# Fitting an antibody Fv to a tetratricopeptide repeat protein

The surface covered here belongs to a tetratricopeptide repeat protein from Clostridioides difficile. It is mostly helical, and it mixes lysines and polar side chains with aromatic rings. The binder is an antibody Fv, made of the variable domains of a heavy chain (HC) and a light chain (LC).

Target sequence: MNFDGFPGYSDTTYNALDSINKSLKYLDKNDSDYKKNASNIYNLKGVILMFHKRFDEAQQYLNKALYFNKDNEDPKYNLNTIKNI

Starting Fv: VH: DVQLQESGPSLVKPSQTLSLTCSVTGDTSKVYSWSWIRKFPGNRLEYMGFVRGSGSANYNPSLKSRISITRDTSKNQYYLDLNSVTTEDTATYYCANYQFDYWGQGTLVTVSA VL: DIVLTQSPATLSVTPGNSVSLSCRASQSVEDFLHWYQQKSHESPRLLIKYAENLESGIPSRFSGSGSGTDFTLSINSVETEDFGMYFCQQDSSLPKTFGGGTKLEIK

The predicted pose of the binder on its target:
């Protein structure tokens, strides 16, 4: 397990990240909503990492979320939060 | 659209501080951090570090004791200071945004006695 | 630091033929692997983001594949404007690192 945030929450964090990775794997790249859905999932991955204070890793996923959907306001908000740290 | 331009001396003597400026124009409202990269003779690229809007910075550990990256948001300028240079610091220096979507044109700095 | 090893160092090709350029990471970078082209006297140009995503304005003859540690940039039917240096770059972890480059040259 490389996820190391909160004592007593490691299994929950692993399960959440594992579920997110499976969601990404099953996205249909031919779906017209693929980029929007991927963006939302990458943002969620970033948020989980922020919750565990892994800000450098979070920033990478939040930037990826914004790459897939430049109009997604959630990663913009979260990147602004990290910007001030 | 964002445009970046490096400026500063093209020749620096060993043991001196290399100081470069990155001037940014265009819409920067969506750019959160600014980076410096250099390209050595022989085509090797090295990430040097970045600075956030808050002024906090992250540096490549290989340069940590010698590097400072700062900013002046009122001027849309970002600065690289590299202390105690040697001839091995001769390179083309680029500024870029955090994701390397936008690059300056690069400026060659030669370190020579 | 994550080391990116690019091979071959030089690749000679006759225009019209197809090529593949390799980038191998010393540890998994997931798909945080990006490809750049740099021609003489120019700044690097982003070609492929996140292993496989072709950037706007880049010809469709370019494609990327791979994840984890092994990545490939493919160019179908190389054109004369494609000659130059190609770099992979990772931002999975800091410091960000670049590969040593592959020079694509005319045969």
């Amino acid at each position: 397990m490389n996820f190391d945030g909160f004592p007593g929450y490691s299994d929950t964090t692993y399960n959440a990240l594992d579920s997110i990775n499976k969601s990404l794997k099953y996205l249909d790249k031919n779906d017209s909503d693929y980029k929007k859905n991927a963006s939302n999932i990458y943002n969620l991955k970033g948020v989980i990492l922020m919750f565990h204070k892994r800000f450098d890793e979070a920033q990478q996923y939040l930037n990826k979320a914004l790459y897939f959907n430049k109009d997604n306001e959630d990663p913009k908000y979260n990147l602004n939060t990290i910007k001030n740290i | 659209d964002v445009q970046l331009q490096e400026s500063g001396p093209s020749l620096v003597k060993p043991s001196q501080t290399l100081s470069l400026t990155c001037s940014v124009t265009g819409d920067t409202s969506k750019v959160y951090s600014w980076s410096w990269i250099r390209k050595f003779p022989g085509n090797r690229l090295e990430y040097m570090g970045f600075v956030r809007g808050s002024g906090s910075a992250n540096y490549n550990p290989s340069l940590k004791s010698r590097i400072s990256i700062t900013r002046d948001t009122s001027k849309n300028q970002y600065y690289l200071d590299l202390n105690s240079v040697t001839t091995e610091d001769t390179a083309t220096y680029y500024c870029a945004n955090y994701q390397f979507d936008y690059w300056g044109q690069g400026t060659l700095v030669t370190v020579s006695a | 630091d994550i080391v990116l090893t690019q091979s071959p160092a030089t690749l000679s090709v006759t225009p019209g033929n197809s090529v593949s350029l390799s980038c191998r990471a010393s540890q998994s970078v997931e798909d945080f692997l990006h490809w750049y082209q740099q021609k003489s006297h120019e700044s690097p140009r982003l070609l492929i983001k996140y292993a496989e995503n072709l950037e706007s304005g880049i010809p469709s003859r370019f494609s990327g594949s791979g994840s984890g540690t092994d990545f490939t940039l493919s160019i179908n039917s190389v054109e004369t404007e494609d000659f130059g240096m190609y770099f992979c770059q990772q931002d999975s972890s800091l410091p960000k690192t670049f590969g040593g480059g592959t020079k694509l040259e005319i045969k």

All structures and outcomes here are computed predictions, with no binding measurements behind them.

Numbering runs sequentially along each chain. Binder residues carry HC or LC, and residues without a chain label belong to the target. Each variant is compared with the parent sequence, meaning the best design up to that point.

## 1. LC K49F

The framework swap LC K49F scores below the parent sequence. Both lysine and phenylalanine lie against the target's Y67, but the surroundings change. Although HC Q99 gains contact with Y67, LC N53 loses it, and two hydrogen bonds disappear: LC E55 to Y67 and HC Y98 to Q60. The new ring apparently disturbs more than it adds.

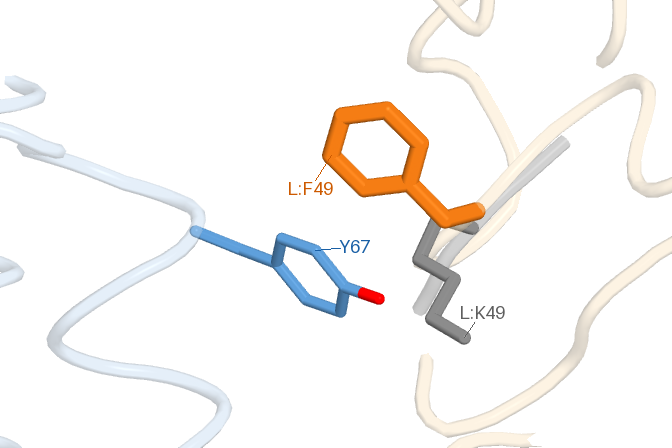
LC K49F beside target Y67, with the old side chain in gray, the new one in orange and target residues in blue. The close-ups each come from a single predicted structure, whose polar contacts are dashed; the text counts only contacts that most of the models share.

## 2. HC Y32L

In CDR-H1, HC Y32L is predicted to be neutral. Tyrosine rests against the target's L79, N80 and K83, while leucine keeps L79 and K83. A smaller nonpolar side chain seems sufficient here. With no gain, the parent sequence keeps its tyrosine.

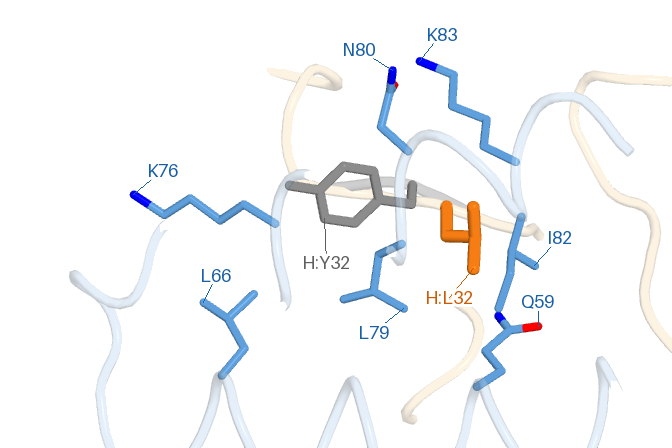
HC Y32L near target L79, N80 and K83.

## 3. LC N53D

LC N53D, in CDR-L2, is predicted to be deleterious. Aspartate touches the target's Y67 as asparagine does, and LC Y50 even gains contact with F68, so the contacts do not explain the decline. One possibility is the cost of shielding a negative charge from water beside aromatic rings.

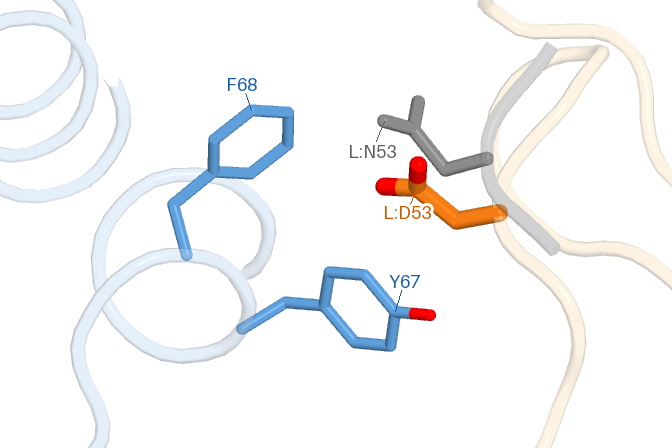
LC N53D with target Y67 and F68.

## 4. LC D91N

The CDR-L3 swap LC D91N scores level with the parent sequence and is not kept. Aspartate sits against the target's Q60, with a hydrogen bond made through the binder's backbone. Asparagine also touches Q60 and hydrogen-bonds to it, which suggests that the charge is dispensable.

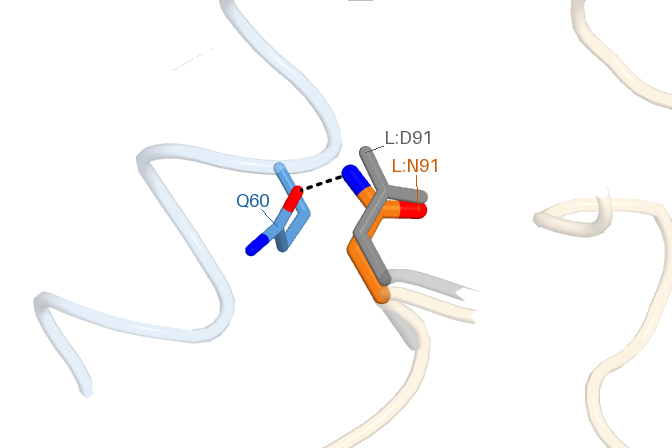
LC D91N next to target Q60.

## 5. LC Y50N

LC Y50N scores far below the parent sequence. This CDR-L2 tyrosine lies across the target's K64 and Y67 and hydrogen-bonds to the K64 backbone. With asparagine, the complex cannot be modelled reliably, so there are no new contacts to read. A short amide probably cannot replace the ring's broad nonpolar face.

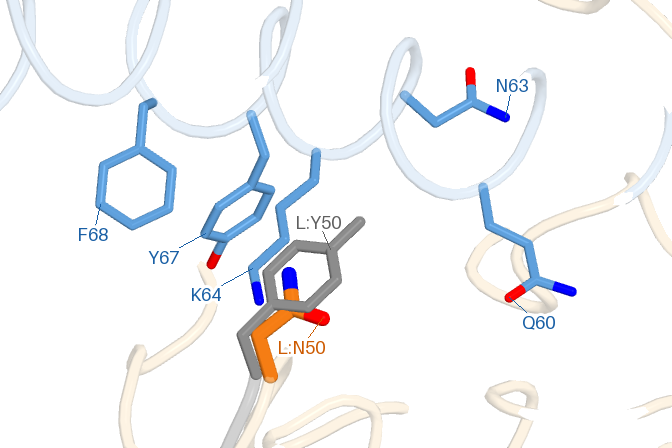
LC Y50N among target N63, K64, Y67 and F68.

## 6. LC Y50R

Arginine at the same position, LC Y50R, is predicted to be strongly deleterious. Again, no trustworthy binding arrangement emerges. Arginine has the length that asparagine lacks, but it would bring a positive charge near the target's K64. Reach alone seems unable to substitute for tyrosine's packing.

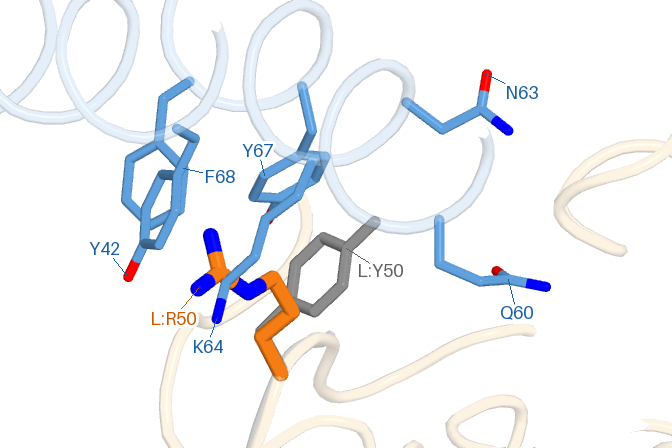
LC Y50R, superposed on the parent pose, near target K64, Y67 and F68.

## 7. LC N53W

LC N53W scores above the parent sequence and is carried forward. Where asparagine touches only Y67, tryptophan spans the target's Y34, K35, Y67 and F68. Its large indole is well suited to three aromatic rings and the hydrocarbon stem of a lysine, and that wider coverage probably explains the gain. Elsewhere, HC S56 acquires a hydrogen bond to the backbone of I85.

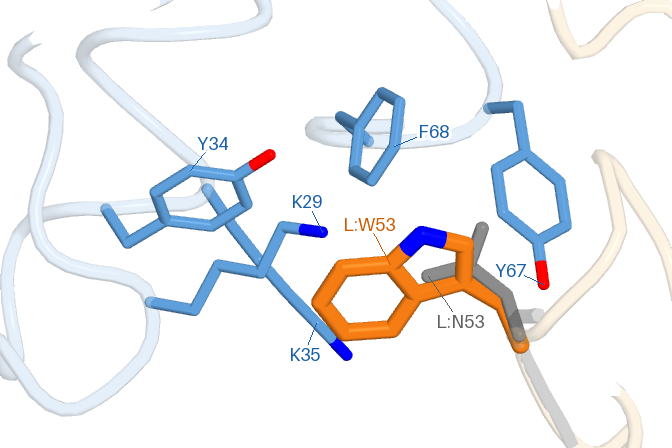
LC N53W with target Y34, K35, Y67 and F68.

## 8. HC Y98L and LC W53A

Together, HC Y98L/LC W53A score far below the parent sequence. In CDR-H3, leucine keeps contact with the target's Q59 but loses tyrosine's packing and hydrogen bond with Q60. Alanine retains only Y67 from the patch that tryptophan covers. A new hydrogen bond from HC N58 to D56 does not compensate. Two aromatic side chains are removed at once, so we cannot divide the loss between them.

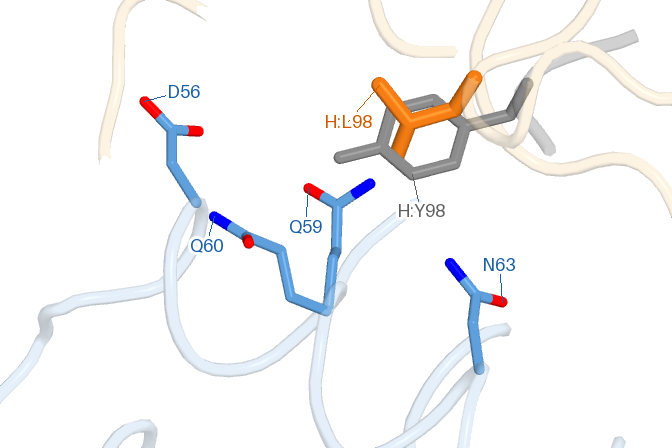
HC Y98L near target Q59, Q60 and N63.

## 9. LC D31Y and LC Y50E

LC D31Y/Y50E is predicted to be severely deleterious, and the Fv can no longer be placed on the target with confidence. The first swap, in CDR-L1, removes the aspartate that forms a salt bridge with the target's K64. The second removes the ring lying over K64 and Y67. The result fits the earlier trouble with polar replacements for LC Y50, although either swap could contribute.

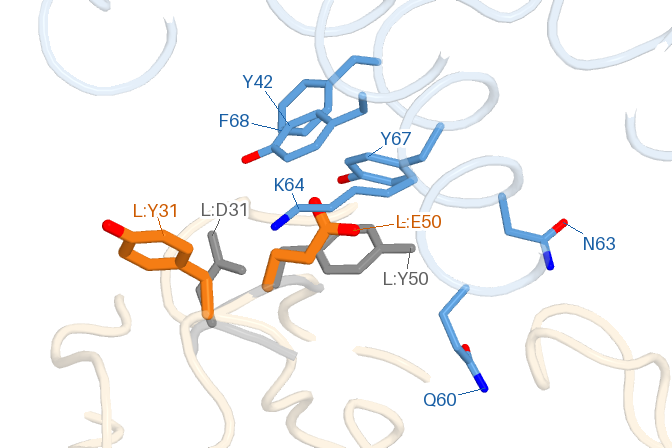
LC D31Y/Y50E, superposed on the parent pose, with target K64, Y67 and F68.

## 10. LC W53I

The parent sequence scores above LC W53I. Isoleucine still meets the target's Y67 and F68, but it falls short of Y34 and K35. Being hydrophobic appears insufficient: the size and flat shape of tryptophan probably matter too.

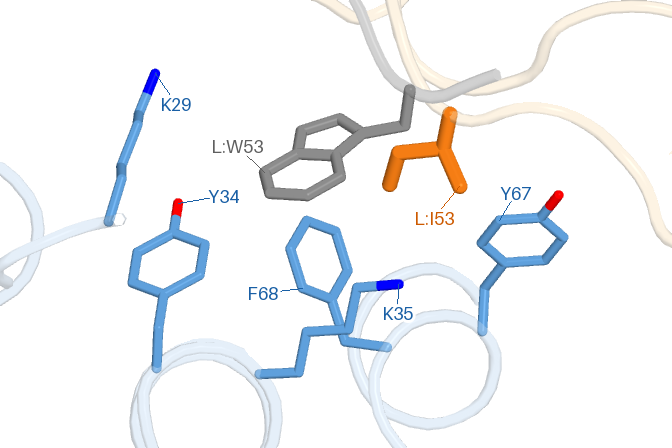
LC W53I facing target Y34, K35, Y67 and F68.

## 11. HC S56H

HC S56H, in CDR-H2, is predicted to be beneficial and joins LC N53W in the parent sequence. Serine's hydrogen bond to the target's I85 backbone gives way to one from histidine to D56, whose carboxylate is a good acceptor. The loop gains further hydrogen bonds: HC N58 to D56, HC R52 to the I82 backbone, and HC G53 to K83, backbone to backbone.

Meanwhile, LC F32 loses contact with Q60, and the hydrogen bonds from LC E30 to Y61 and from LC Y50 to the K64 backbone disappear. The richer CDR-H2 network seems to outweigh these losses.

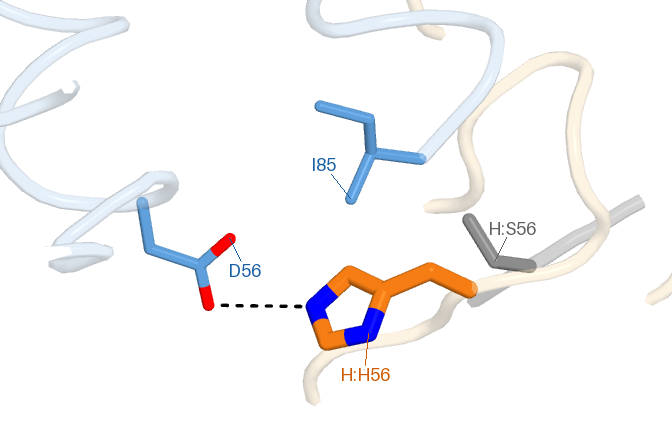
HC S56H with target D56 and I85.

## 12. LC Y50M

LC Y50M scores about the same as the parent sequence, so tyrosine stays. Methionine touches the target's Y67 and F68 instead of K64 and Y67. HC F50 and HC R52 gain contact with Q59, and HC Y98 shifts from Q60 to N63. HC Q99 loses its packing with N63, and LC D31 loses its salt bridge with K64.

Set beside the asparagine, arginine and glutamate variants, which come from earlier parents, this suggests that the position needs nonpolar bulk more than a ring or hydroxyl.

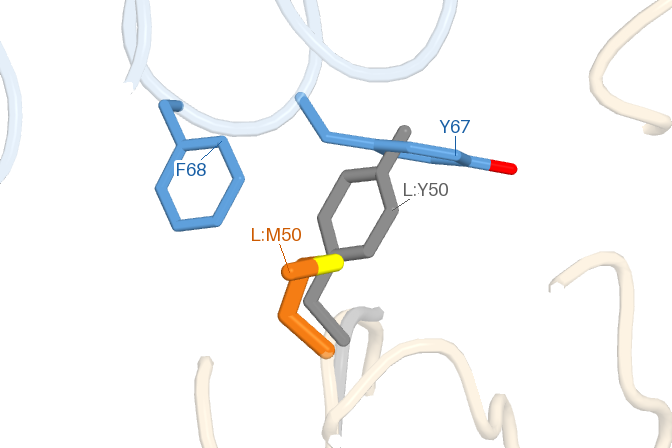
LC Y50M near target Y67 and F68, with the parent superposed on the variant's pose.

## 13. HC F50Y and HC Y98K

The pair HC F50Y/Y98K is predicted to be deleterious. In CDR-H2, tyrosine hydrogen-bonds to the target's D56, which phenylalanine simply rests against, but HC H56 loses its own bond to D56. Lysine only grazes D56 and Q59, giving up the packing of HC Y98 against Q59 and Q60 and its hydrogen bond to Q60.

Some light-chain contacts return, including the bond from LC Y50 to the K64 backbone, without offsetting the loss. The missing CDR-H3 ring is a plausible cause, but neither swap is tested alone.

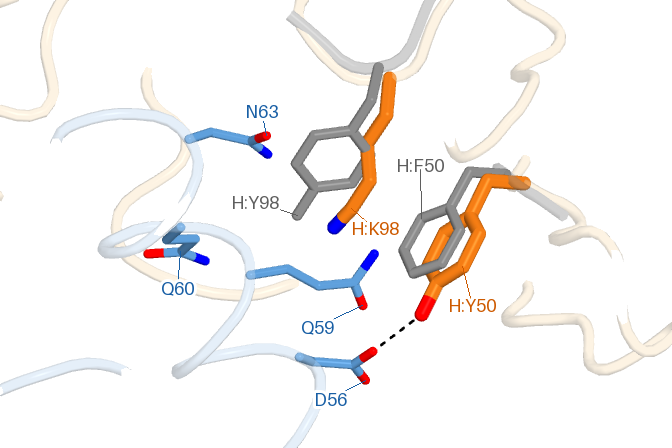
HC F50Y/Y98K around target D56, Q59 and Q60.

## 14. HC S33V

HC S33V, in CDR-H1, is predicted to be neutral and is left behind. Serine hydrogen-bonds to the target's Q59, whereas valine has no hydroxyl and makes only marginal contact. HC Y98 gains contact with N63. Either that compensates, or the serine's bond contributes little.

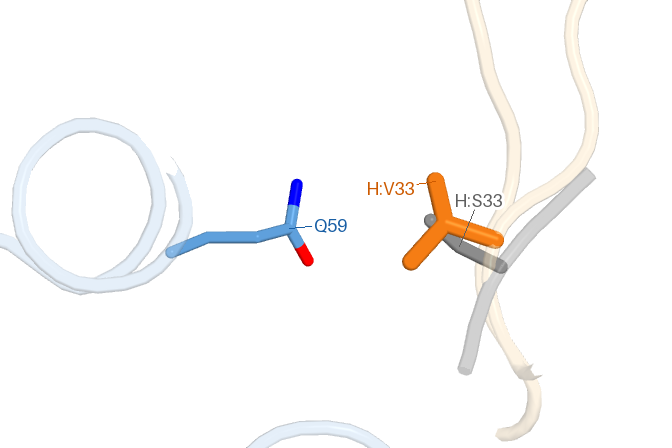
HC S33V beside target Q59.

## 15. HC K30L and LC F32N

HC K30L/LC F32N scores above the parent sequence, and both swaps are kept. The CDR-H1 lysine, which in the starting design lies near the like-charged K76, has no stable target contact in the parent. Leucine settles against the target's L66 and K76, probably using the lysine's nonpolar stem. In CDR-L1, asparagine trades phenylalanine's packing against Y61 and K64 for a hydrogen bond to K64.

Elsewhere, HC Y98 gains N63 and LC Y50 gains F68, while hydrogen bonds from HC R52 to Q59 and HC N58 to D56 are lost. Both swaps make chemical sense, but the gain can only be assigned to the pair.

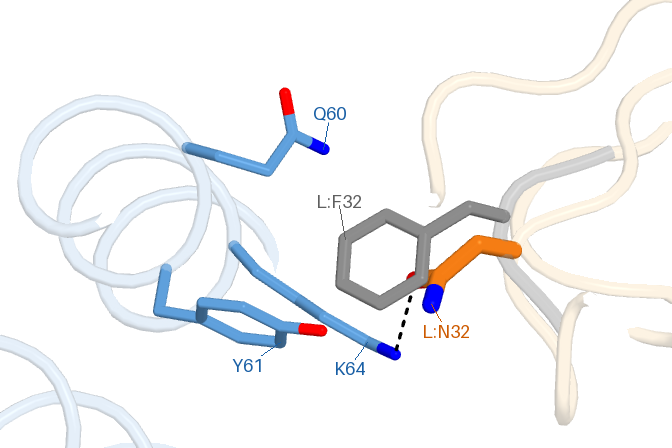
LC F32N with target Q60, Y61 and K64.

## What the predictions favor on this surface

The best design combines HC K30L/S56H with LC F32N/N53W. It scores far above the starting Fv, and its interface is modelled with confidence.

Final Fv: VH: DVQLQESGPSLVKPSQTLSLTCSVTGDTSLVYSWSWIRKFPGNRLEYMGFVRGSGHANYNPSLKSRISITRDTSKNQYYLDLNSVTTEDTATYYCANYQFDYWGQGTLVTVSA VL: DIVLTQSPATLSVTPGNSVSLSCRASQSVEDNLHWYQQKSHESPRLLIKYAEWLESGIPSRFSGSGSGTDFTLSINSVETEDFGMYFCQQDSSLPKTFGGGTKLEIK

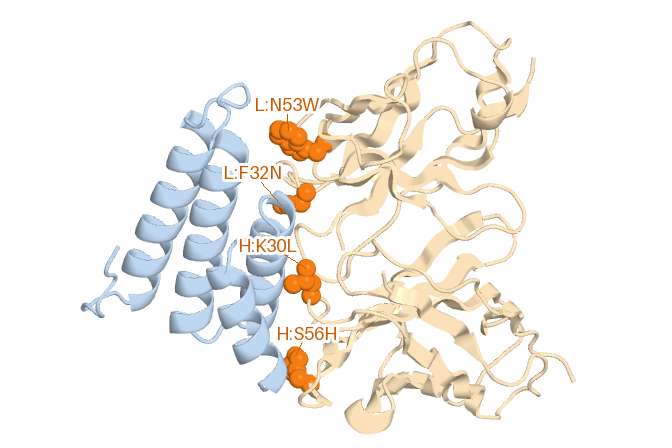
The whole final complex, with the target in pale blue, the binder in pale orange and side chains that differ from the start as orange spheres.

Around the target's Y67 and F68, the predictions favor broad nonpolar coverage: tryptophan at LC 53, reaching Y34 and K35, and tyrosine or methionine at LC 50. At D56 they favor hydrogen-bond donors, with HC H56 joining the salt bridge from HC R52 while CDR-H2 also binds the target's C-terminal backbone.

The favored design also places HC Y98 across Q59, Q60 and N63, HC L30 against L66 and K76, and LC D31 and LC N32 as polar partners for K64. These four positions are changed only in pairs, so their individual value is less certain. HC 32, HC 33 and LC 91 each tolerate the one alternative tried.

The predictions disfavor small polar or charged side chains at LC 50, aspartate or a smaller hydrophobe at LC 53, and phenylalanine in place of LC K49. Replacing HC Y98 also calls for caution, since both variants that do so score below their parent sequence.